The target was a protein containing a MIP18 family-like domain, and the sequence used may represent only part of the full protein. Its binding site was a pair of neighbouring helices and the loops around them, offering small alanine and glycine surfaces bordered by acidic side chains. The binder was a 122-residue nanobody.

Target sequence: MDVDSLPGLAGEIVAALKGITDPEIGGNIVDLGLIYDVTVDVGGRALVVMTTTSRGCPAAGFLQQAVQAAVEAVDGVNAAVVELTYIPHWTPDLIRSGVFPATVRH

Starting nanobody: QVQLVETGGGLVQAGGSLRLSCAASGNVYNINLMGWYRQAPGKQRELVAAINNKLRAAYADSVQGRFTISRDNAKNAVYLQMNSLTPEDTAVYFCNATQRSEYDRGKYYNYWGQGTQVTVSS

Structure prediction before any mutation:
């Protein structure tokens, strides 16, 4: 799934997240494939599913907080939840221009 | 279109303090997120602290409790108070800002300052 193709408010959230640089390898977290999914419900509550380049990354909690701050600043977002997952594990194959594997990896 | 200018860098002894300032000017509408990154020689640029337009802040673990980010929305300025500095804090510090287009909700622009050197001697 290409998060740059998400419509509406979810797409606006993805655009905002391009301002955040990964502390481990540099580059913005969207282009690095660290954002697996973004959804927004009818009440403006956003869920961002993300990962880090390695399990046990010492900056993972900080990156989650930065993502939450960026999402909460988007007009129309009333609440944000940022979920950190390693399923699927991130690999360099996820670096743009190819986005999520759209299927099996969840 | 938007210029970010950092000030407040310099040389300080370990244990000392510095306050960085960054003001945004030009085509400023409503800056969604401001922050500070740093880059030490031979290392990747890292996010140090960020603060959104609702004043929610985030900090890297390495600076938590020592650094405080604050923001003046009326002046479009962000500040970084750095206390208890150590030589590991030596880096060029860059101001960063992200702003949504006034006219296109799907466009966000990211801006960087030129950087200010912070050097902490032992």
């Amino acid at each position: 799934m290409d998060v740059d193709s998400l419509p509406g408010l979810a797409g606006e959230i993805v655009a905002a997240l391009k301002g955040i640089t990964d502390p481990e390898i540099g580059g913005n977290i969207v282009d690095l494939g660290l954002i697996y999914d973004v959804t927004v419900d009818v009440g403006g509550r956003a869920l961002v599913v993300m990962t880090t380049t390695s399990r046990g990354c010492p900056a993972a909690g900080f990156l989650q907080q930065a993502v939450q701050a960026a999402v909460e600043a988007v007009d129309g977002v009333n609440a944000a939840v940022v979920e950190l997952t390693y399923i699927p594990h991130w690999t360099p194959d996820l670096i743009r221009s190819g986005v999520f594997p759209a299927t099996v990896r969840h | 279109q938007v210029q970010l200018v950092e000030t407040g860098g310099g040389l300080v002894q370990a244990g000392g303090s510095l306050r960085l300032s960054c003001a945004a000017s030009g085509n400023v509408y409503n800056i969604n997120l401001m922050g500070w990154y740093r880059q030490a020689p031979g290392k990747q640029r890292e996010l140090v602290a960020a603060i959104n337009n609702k004043l929610r802040a985030a900090y890297a673990d390495s600076v938590q409790g020592r650094f405080t980010i604050s923001r003046d929305n009326a002046k479009n300025a962000v500040y970084l108070q750095m206390n208890s500095l150590t030589p590991e804090d030596t880096a060029v510090y860059f101001c960063n800002a992200t702003q949504r287009s006034e006219y296109d909700r799907g466009k966000y622009y990211n801006y960087w300052g030129q950087g200010t050197q912070v050097t902490v001697s032992s």

Numbering runs sequentially along each chain, without an antibody numbering scheme. Nothing was measured experimentally: all structures and binding effects were computed.

At the start, the nanobody's CDR1 and CDR2 loops lay along the target helix running from Phe62 to Ala73. CDR3 reached the helix carrying Glu12, Ala15 and Ala16, while the framework met Gly19, Thr21, Ile25 and Phe62. Each round edited the best design so far, called the template. All edits were in the binder.

## Round 1: positions 59, 106 and 108

The Tyr59Phe + Gly106Tyr + Tyr108Ala variant, set against the starting template, was predicted to be a weaker binder. Originally, CDR3's Tyr108 had rested on target Ala15 and Ala16, while Tyr59 and Gly106 only grazed the target. The variant could not be placed reliably, so its contacts offered no explanation, and the template was kept.

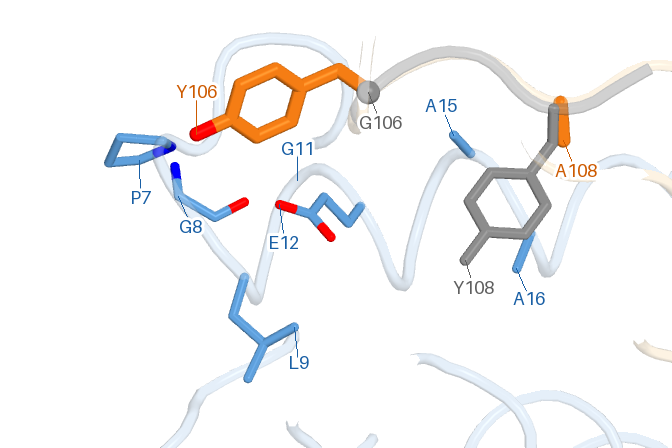
Gly106Tyr and Tyr108Ala laid onto the earlier pose near target Glu12, Ala15 and Ala16, with old side chains gray, new ones orange and target residues blue. Only one of the repeated predictions is pictured each time, with dashes for its possible hydrogen bonds; the text counts only contacts that most of the models share.

## Round 2: positions 57, 98 and 106

With Ala57Thr + Thr98Ser + Gly106Tyr, binding would probably be improved. Binder Gly106 had only skimmed target Glu12 and Ala15, whereas Tyr106 lay against Gly11 and Glu12 and hydrogen-bonded to the Gly8 backbone. Glycine leaves a helix surface exposed, which can suit a flat ring. Positions 57 and 98 stayed marginal, and binder Arg56 lost its packing on Ala69. The tyrosine was the likeliest contributor, though it was not tested alone. All three edits entered the template.

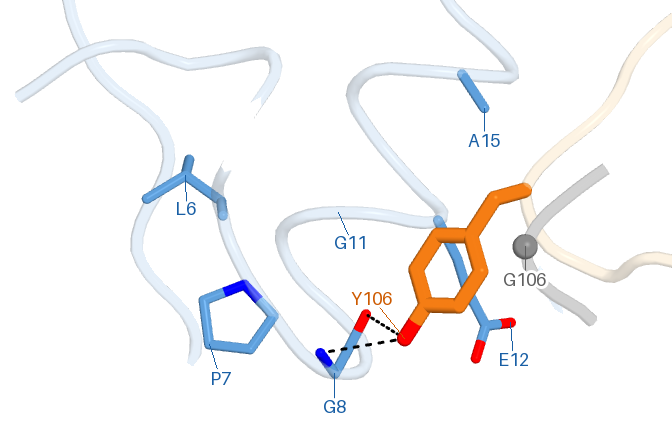
Gly106Tyr beside target Gly8, Gly11 and Glu12.

## Round 3: positions 56, 58 and 100

Predicted affinity after Arg56Leu + Ala58Val + Arg100His stood far below the template's. Binder Arg56 and Arg100 had formed salt bridges with target Glu72 and Asp75, and Ala58 had sat against Gln65 and Ala66. No dependable pose emerged. Removing positive charge opposite acidic residues may have hurt, as may crowding the helix with a branched valine. The edits were dropped.

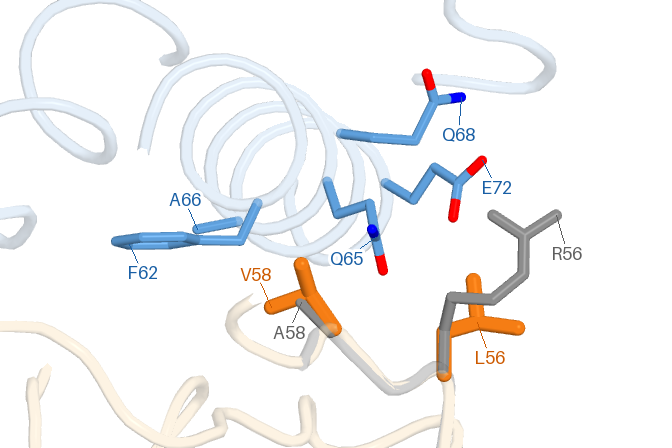
Ala58Val and Arg56Leu laid onto the earlier pose near target Phe62, Gln65, Ala66 and Glu72.

## Round 4: positions 59, 98 and 110

Introducing Tyr59Ser + Ser98Tyr + Asn110Leu gave much looser predicted binding. In the template, CDR3's Ser98 lay near target Gly19, and Asn110 hydrogen-bonded to that glycine's backbone. Leucine's side chain cannot make such a bond, and tyrosine may have been too large at 98. With the variant's placement uncertain, these remained guesses, and none of the edits was kept.

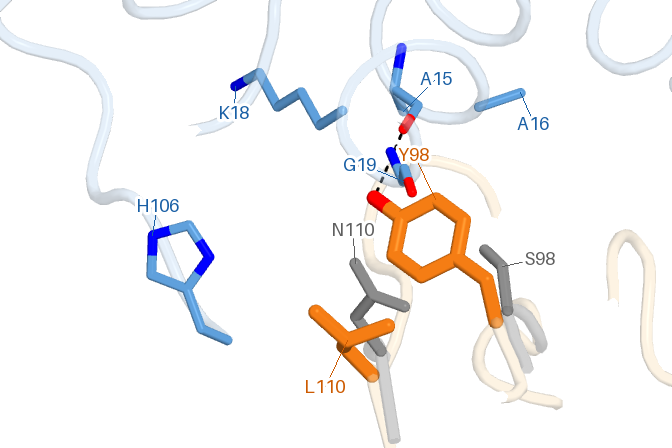
Ser98Tyr and Asn110Leu near target Ala16, Lys18 and Gly19.

## Round 5: position 33

Judged against the template, the Leu33Met variant's modelled hold on the target was firmer. In CDR1, Leu33 had by now only brushed target Ile20, Ala69 and Ala70, while Met33 settled onto both alanines. Binder Asn53 and Arg56 gained packing on Ala73 and Ala69, although Tyr37 lost its packing on Thr21. This lone edit could take the credit, probably because methionine's flexible, unbranched chain fitted the shallow surface better. It joined the template.

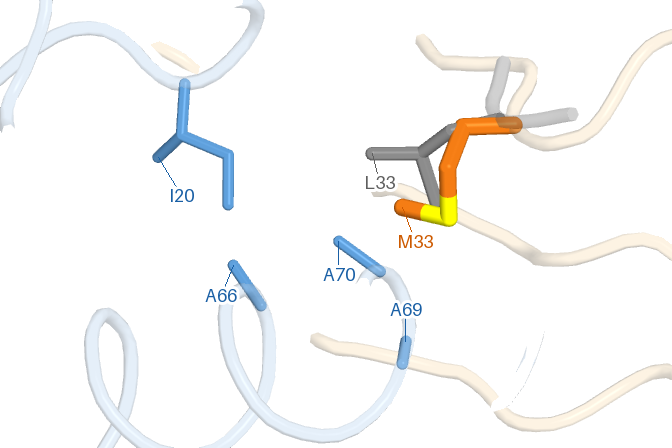
Leu33Met beside target Ile20, Ala69 and Ala70.

## Round 6: positions 59, 106 and 110

The Tyr59Lys + Tyr106Glu + Asn110Arg variant was computed to bind far more weakly than the template. Binder Glu106 still lay on target Gly11 and Glu12, but it lost the hydrogen bond to Gly8 and put negative charge beside an acidic residue, a plausible penalty. Lys59 remained peripheral, Arg110 packed on Gly19, and Asn53 left Ala73. Some new contacts appeared elsewhere, but evidently did not compensate. The template stood.

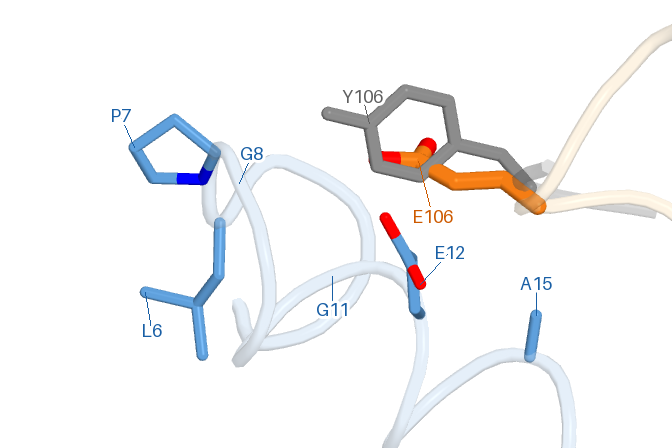
Tyr106Glu beside target Gly8, Gly11 and Glu12.

## Round 7: positions 33, 57 and 106

If Met33Leu + Thr57Ala + Tyr106Gly were made, binding would probably be severely compromised. These reversions left only Ser98 from the earlier gains. Binder Gly106 gave up the tyrosine's packing and its bond to target Gly8. Leu33 still rested on Ala69 and Ala70, but Asn53 lost Ala73, and position 57 remained marginal. The result was consistent with Met33 and Tyr106 both mattering, and the reversions were discarded.

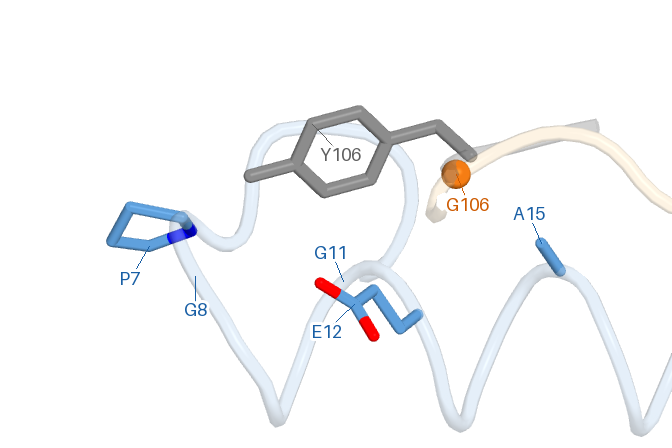
Tyr106Gly near target Gly8, Gly11, Glu12 and Ala15.

## Round 8: position 107

Computed affinity after Lys107Gln stood about level with the template's. CDR3's Lys107 had scarcely reached target Ala15, and Gln107 made no lasting contact, suggesting that this charge mattered little. Elsewhere, binder Tyr59 gained a backbone hydrogen bond to Gln65 and Arg56 lost packing on Glu72. The edit was not adopted.

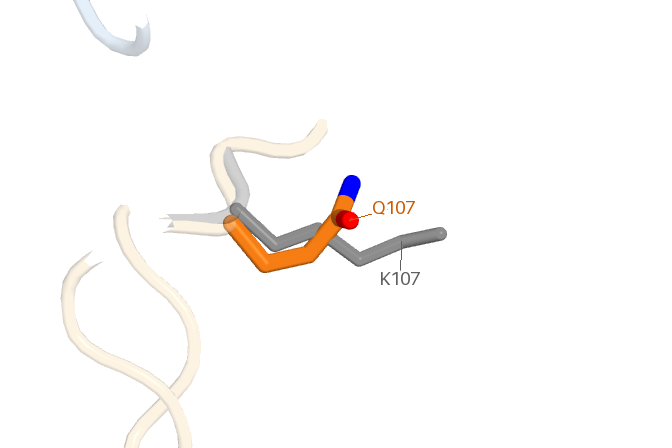
Lys107Gln, with no target residue near enough to draw.

## Round 9: positions 32, 59 and 108

On introducing Asn32Leu + Tyr59Phe + Tyr108Ala, the prediction was tighter binding. Binder Asn32 had hydrogen-bonded to the target's Ala73 backbone. Leu32 instead packed on Ala16 and Ala73, spanning the two helices with a suitably nonpolar side chain, while Asn53 took up a bond to Ala73. Phe59 bonded through its backbone to Gln65, and Tyr37 gained packing and a hydrogen bond at Thr21. Ala108 kept Ala15 but released Ala16, and Tyr106 lost packing on Glu12.

All three edits were carried forward. The template now contained every edit from round 1, a reminder that the same substitutions can fare differently in different company.

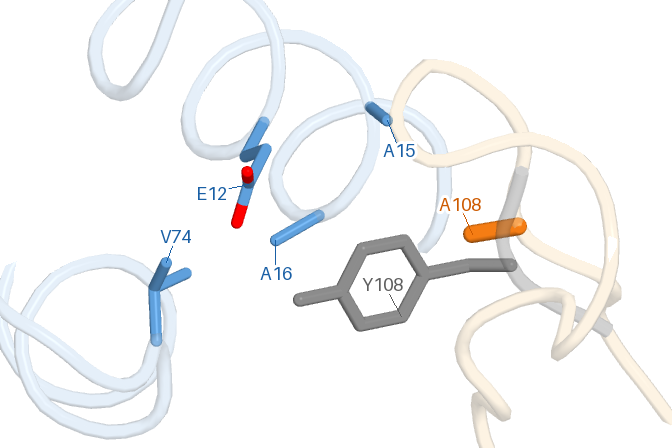
Tyr108Ala near target Glu12, Ala15 and Ala16.

## Round 10: positions 55, 107 and 110

Against the template, the Leu55Gly + Lys107Gln + Asn110Pro variant had a firmer predicted hold. Binder Pro110 packed on target Gly19 as Asn110 had, Gln107 stayed peripheral, and position 55 made no persistent contact before or after. Elsewhere, binder Leu47 gained Pro23 and Leu63, and Ser98 settled on Gly19. Arg100 lost a salt bridge to Glu12, and Tyr106 and Ala108 lost some packing. Proline may have stiffened CDR3 helpfully, but the contacts did not single out a cause. This variant became the template.

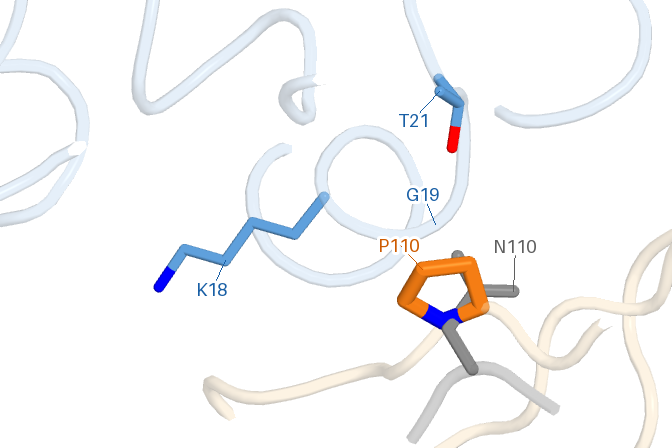
Asn110Pro beside target Lys18, Gly19 and Thr21.

## Round 11: position 100

The Arg100Lys variant was modelled as roughly equivalent to the template in binding. By this stage, binder Arg100 made only slight contact with target Glu12, and lysine did likewise. The swap preserved charge at a marginal position, which probably explained the indifference. Arginine was retained.

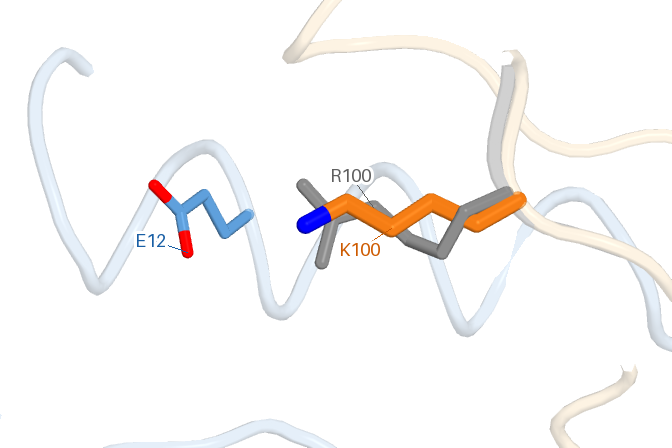
Arg100Lys near target Glu12.

## Round 12: positions 56, 105 and 110

With Arg56Ser + Arg105Ser + Pro110Ile, binding would probably be compromised. The binder's serines hydrogen-bonded to target Glu72 and Glu12, where the arginines had formed salt bridges, but were too short to keep the packing on Ala69 and Gly8. Ile110 covered Lys18 as well as Gly19, while Tyr106 lost its backbone bond to Lys18. Although Arg100 regained a bridge to Glu12, the neutral serines seemed poor substitutes for long, charged side chains. The template was unchanged.

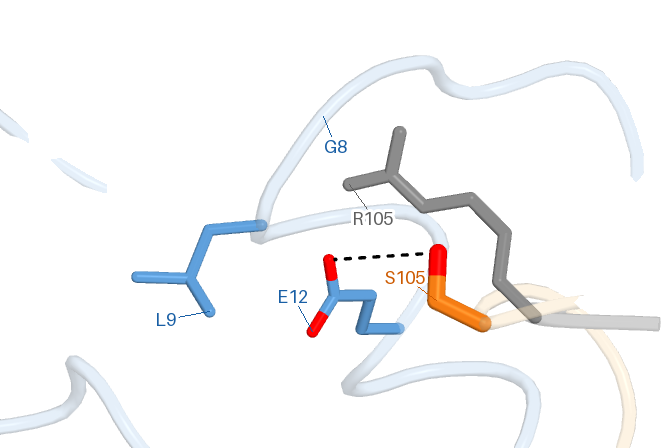
Arg105Ser near target Gly8, Leu9 and Glu12.

## Round 13: positions 58, 109 and 110

Expected affinity after Ala58Gln + Tyr109Gln + Pro110Tyr fell well below the template's. Binder Ala58 had fitted against target Phe62 and Gln65, and Pro110 against Gly19, while Tyr109 had no stable contact. As in round 3, a variant with a larger residue at 58 could not be posed with confidence. That hinted at limited room, though the other edits could also have been responsible. All were dropped.

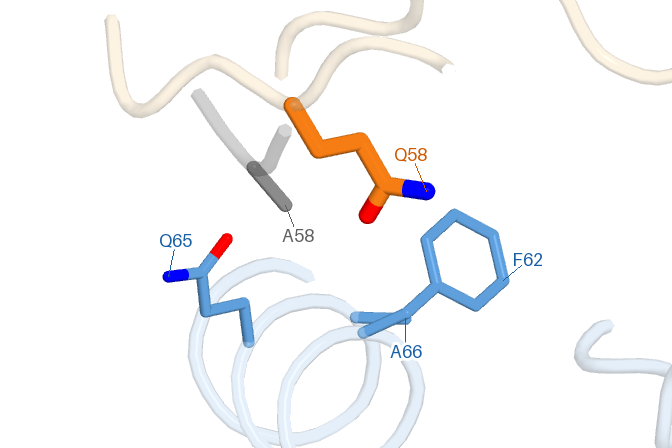
Ala58Gln beside target Phe62, Gln65 and Ala66.

## Round 14: positions 52, 56 and 108

Introducing Asn52Pro + Arg56Ser + Ala108Ser led to looser computed binding. Binder Pro52 kept the packing on target Ala69 and Ala73 but could not donate asparagine's hydrogen bond to the Ala69 backbone. Ser56 lost the Glu72 salt bridge, and both Leu32 and Asn53 let go of Ala73. New polar contacts, including Ser108 to the Ala15 backbone, apparently did not offset the disruption along this helix. The template was kept.

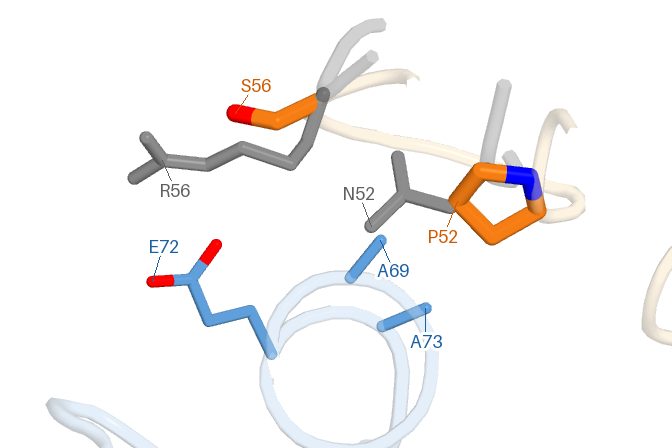
Asn52Pro and Arg56Ser beside target Ala69, Glu72 and Ala73.

## Round 15: positions 54, 105 and 106

Compared with the template, the Lys54Arg + Arg105Tyr + Tyr106Leu variant's predicted hold was looser. Binder Arg54 traded lysine's bond to the target's Glu72 backbone for a salt bridge with Asp75. Tyr105 packed on Glu12 but could not form a salt bridge, a role Arg100 picked up. Leu106 kept only Gly11, losing Pro7 and the hydrogen bonds to Gly8 and Lys18. That loss plausibly contributed, since every replacement of Tyr106 had accompanied a decline. The edits were not kept.

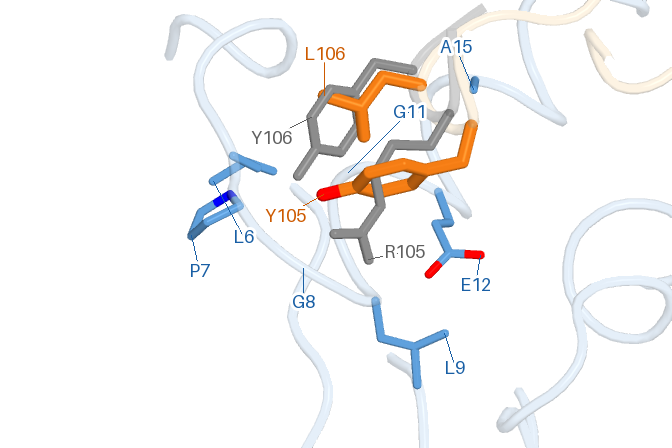
Tyr106Leu and Arg105Tyr near target Pro7, Gly8, Gly11 and Glu12.

## Round 16: positions 32, 105 and 107

The Leu32Tyr + Arg105Lys + Gln107Glu variant was predicted to bind about as well as the template. Binder Tyr32 still spanned target Ala16 and Ala73 and added a bond to the Ala16 backbone, while Glu107 formed a salt bridge with Lys18. However, Lys105 lost the Glu12 salt bridge and the packing on Gly8, and Asn53 lost Ala73. Gains and losses may have cancelled, and the template stayed.

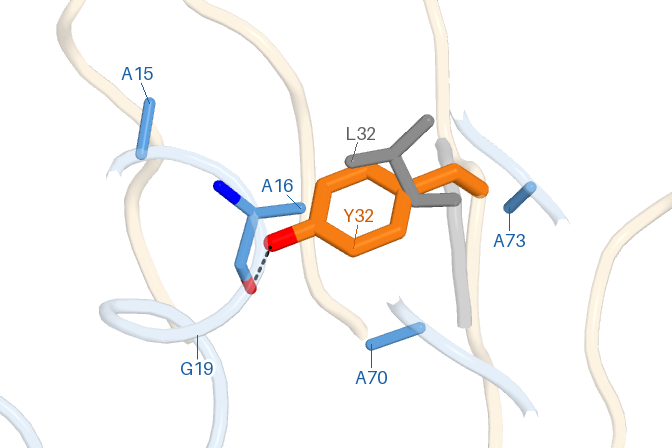
Leu32Tyr near target Ala16, Ala70 and Ala73.

## What the predictions favored

The best design was the round 10 template, which had a confidently modelled interface and was predicted to bind far better than the start. It carried Asn32Leu + Leu33Met + Leu55Gly + Ala57Thr + Tyr59Phe + Thr98Ser + Gly106Tyr + Lys107Gln + Tyr108Ala + Asn110Pro.

Final nanobody: QVQLVETGGGLVQAGGSLRLSCAASGNVYNILMMGWYRQAPGKQRELVAAINNKGRTAFADSVQGRFTISRDNAKNAVYLQMNSLTPEDTAVYFCNASQRSEYDRYQAYPYWGQGTQVTVSS

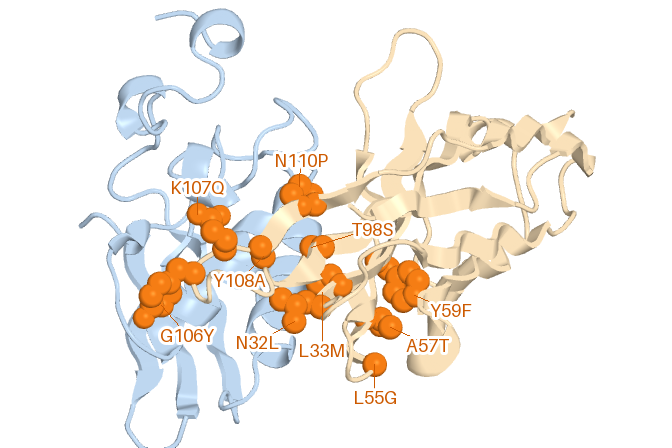
The final complex, with the target pale blue, the binder pale orange and side chains differing from the start as orange spheres.

The predictions favored nonpolar cover for the target's alanines: binder Met33 on Ala69 and Ala70, the only improvement shown in isolation, and leucine or perhaps tyrosine at 32 across Ala16 and Ala73. They also favored Tyr106 against target Pro7, Gly8 and Gly11. Around these, binder Asn52, Asn53 and Lys54 hydrogen-bonded to the target backbone, while Arg56 and Arg105 paired with Glu72 and Glu12. Framework residues Tyr37, Leu47 and Trp112 covered target Thr21, Pro23, Phe62 and Leu63, but were never varied.

Compact side chains were preferred at binder positions 58, 98 and 110, whereas 100 and 107 tolerated the single swaps tried. On the evidence of combined edits, the predictions argued against adding bulk at those compact positions, replacing Tyr106, putting proline at 52, or removing the positive charges facing the target's Glu12 and Glu72.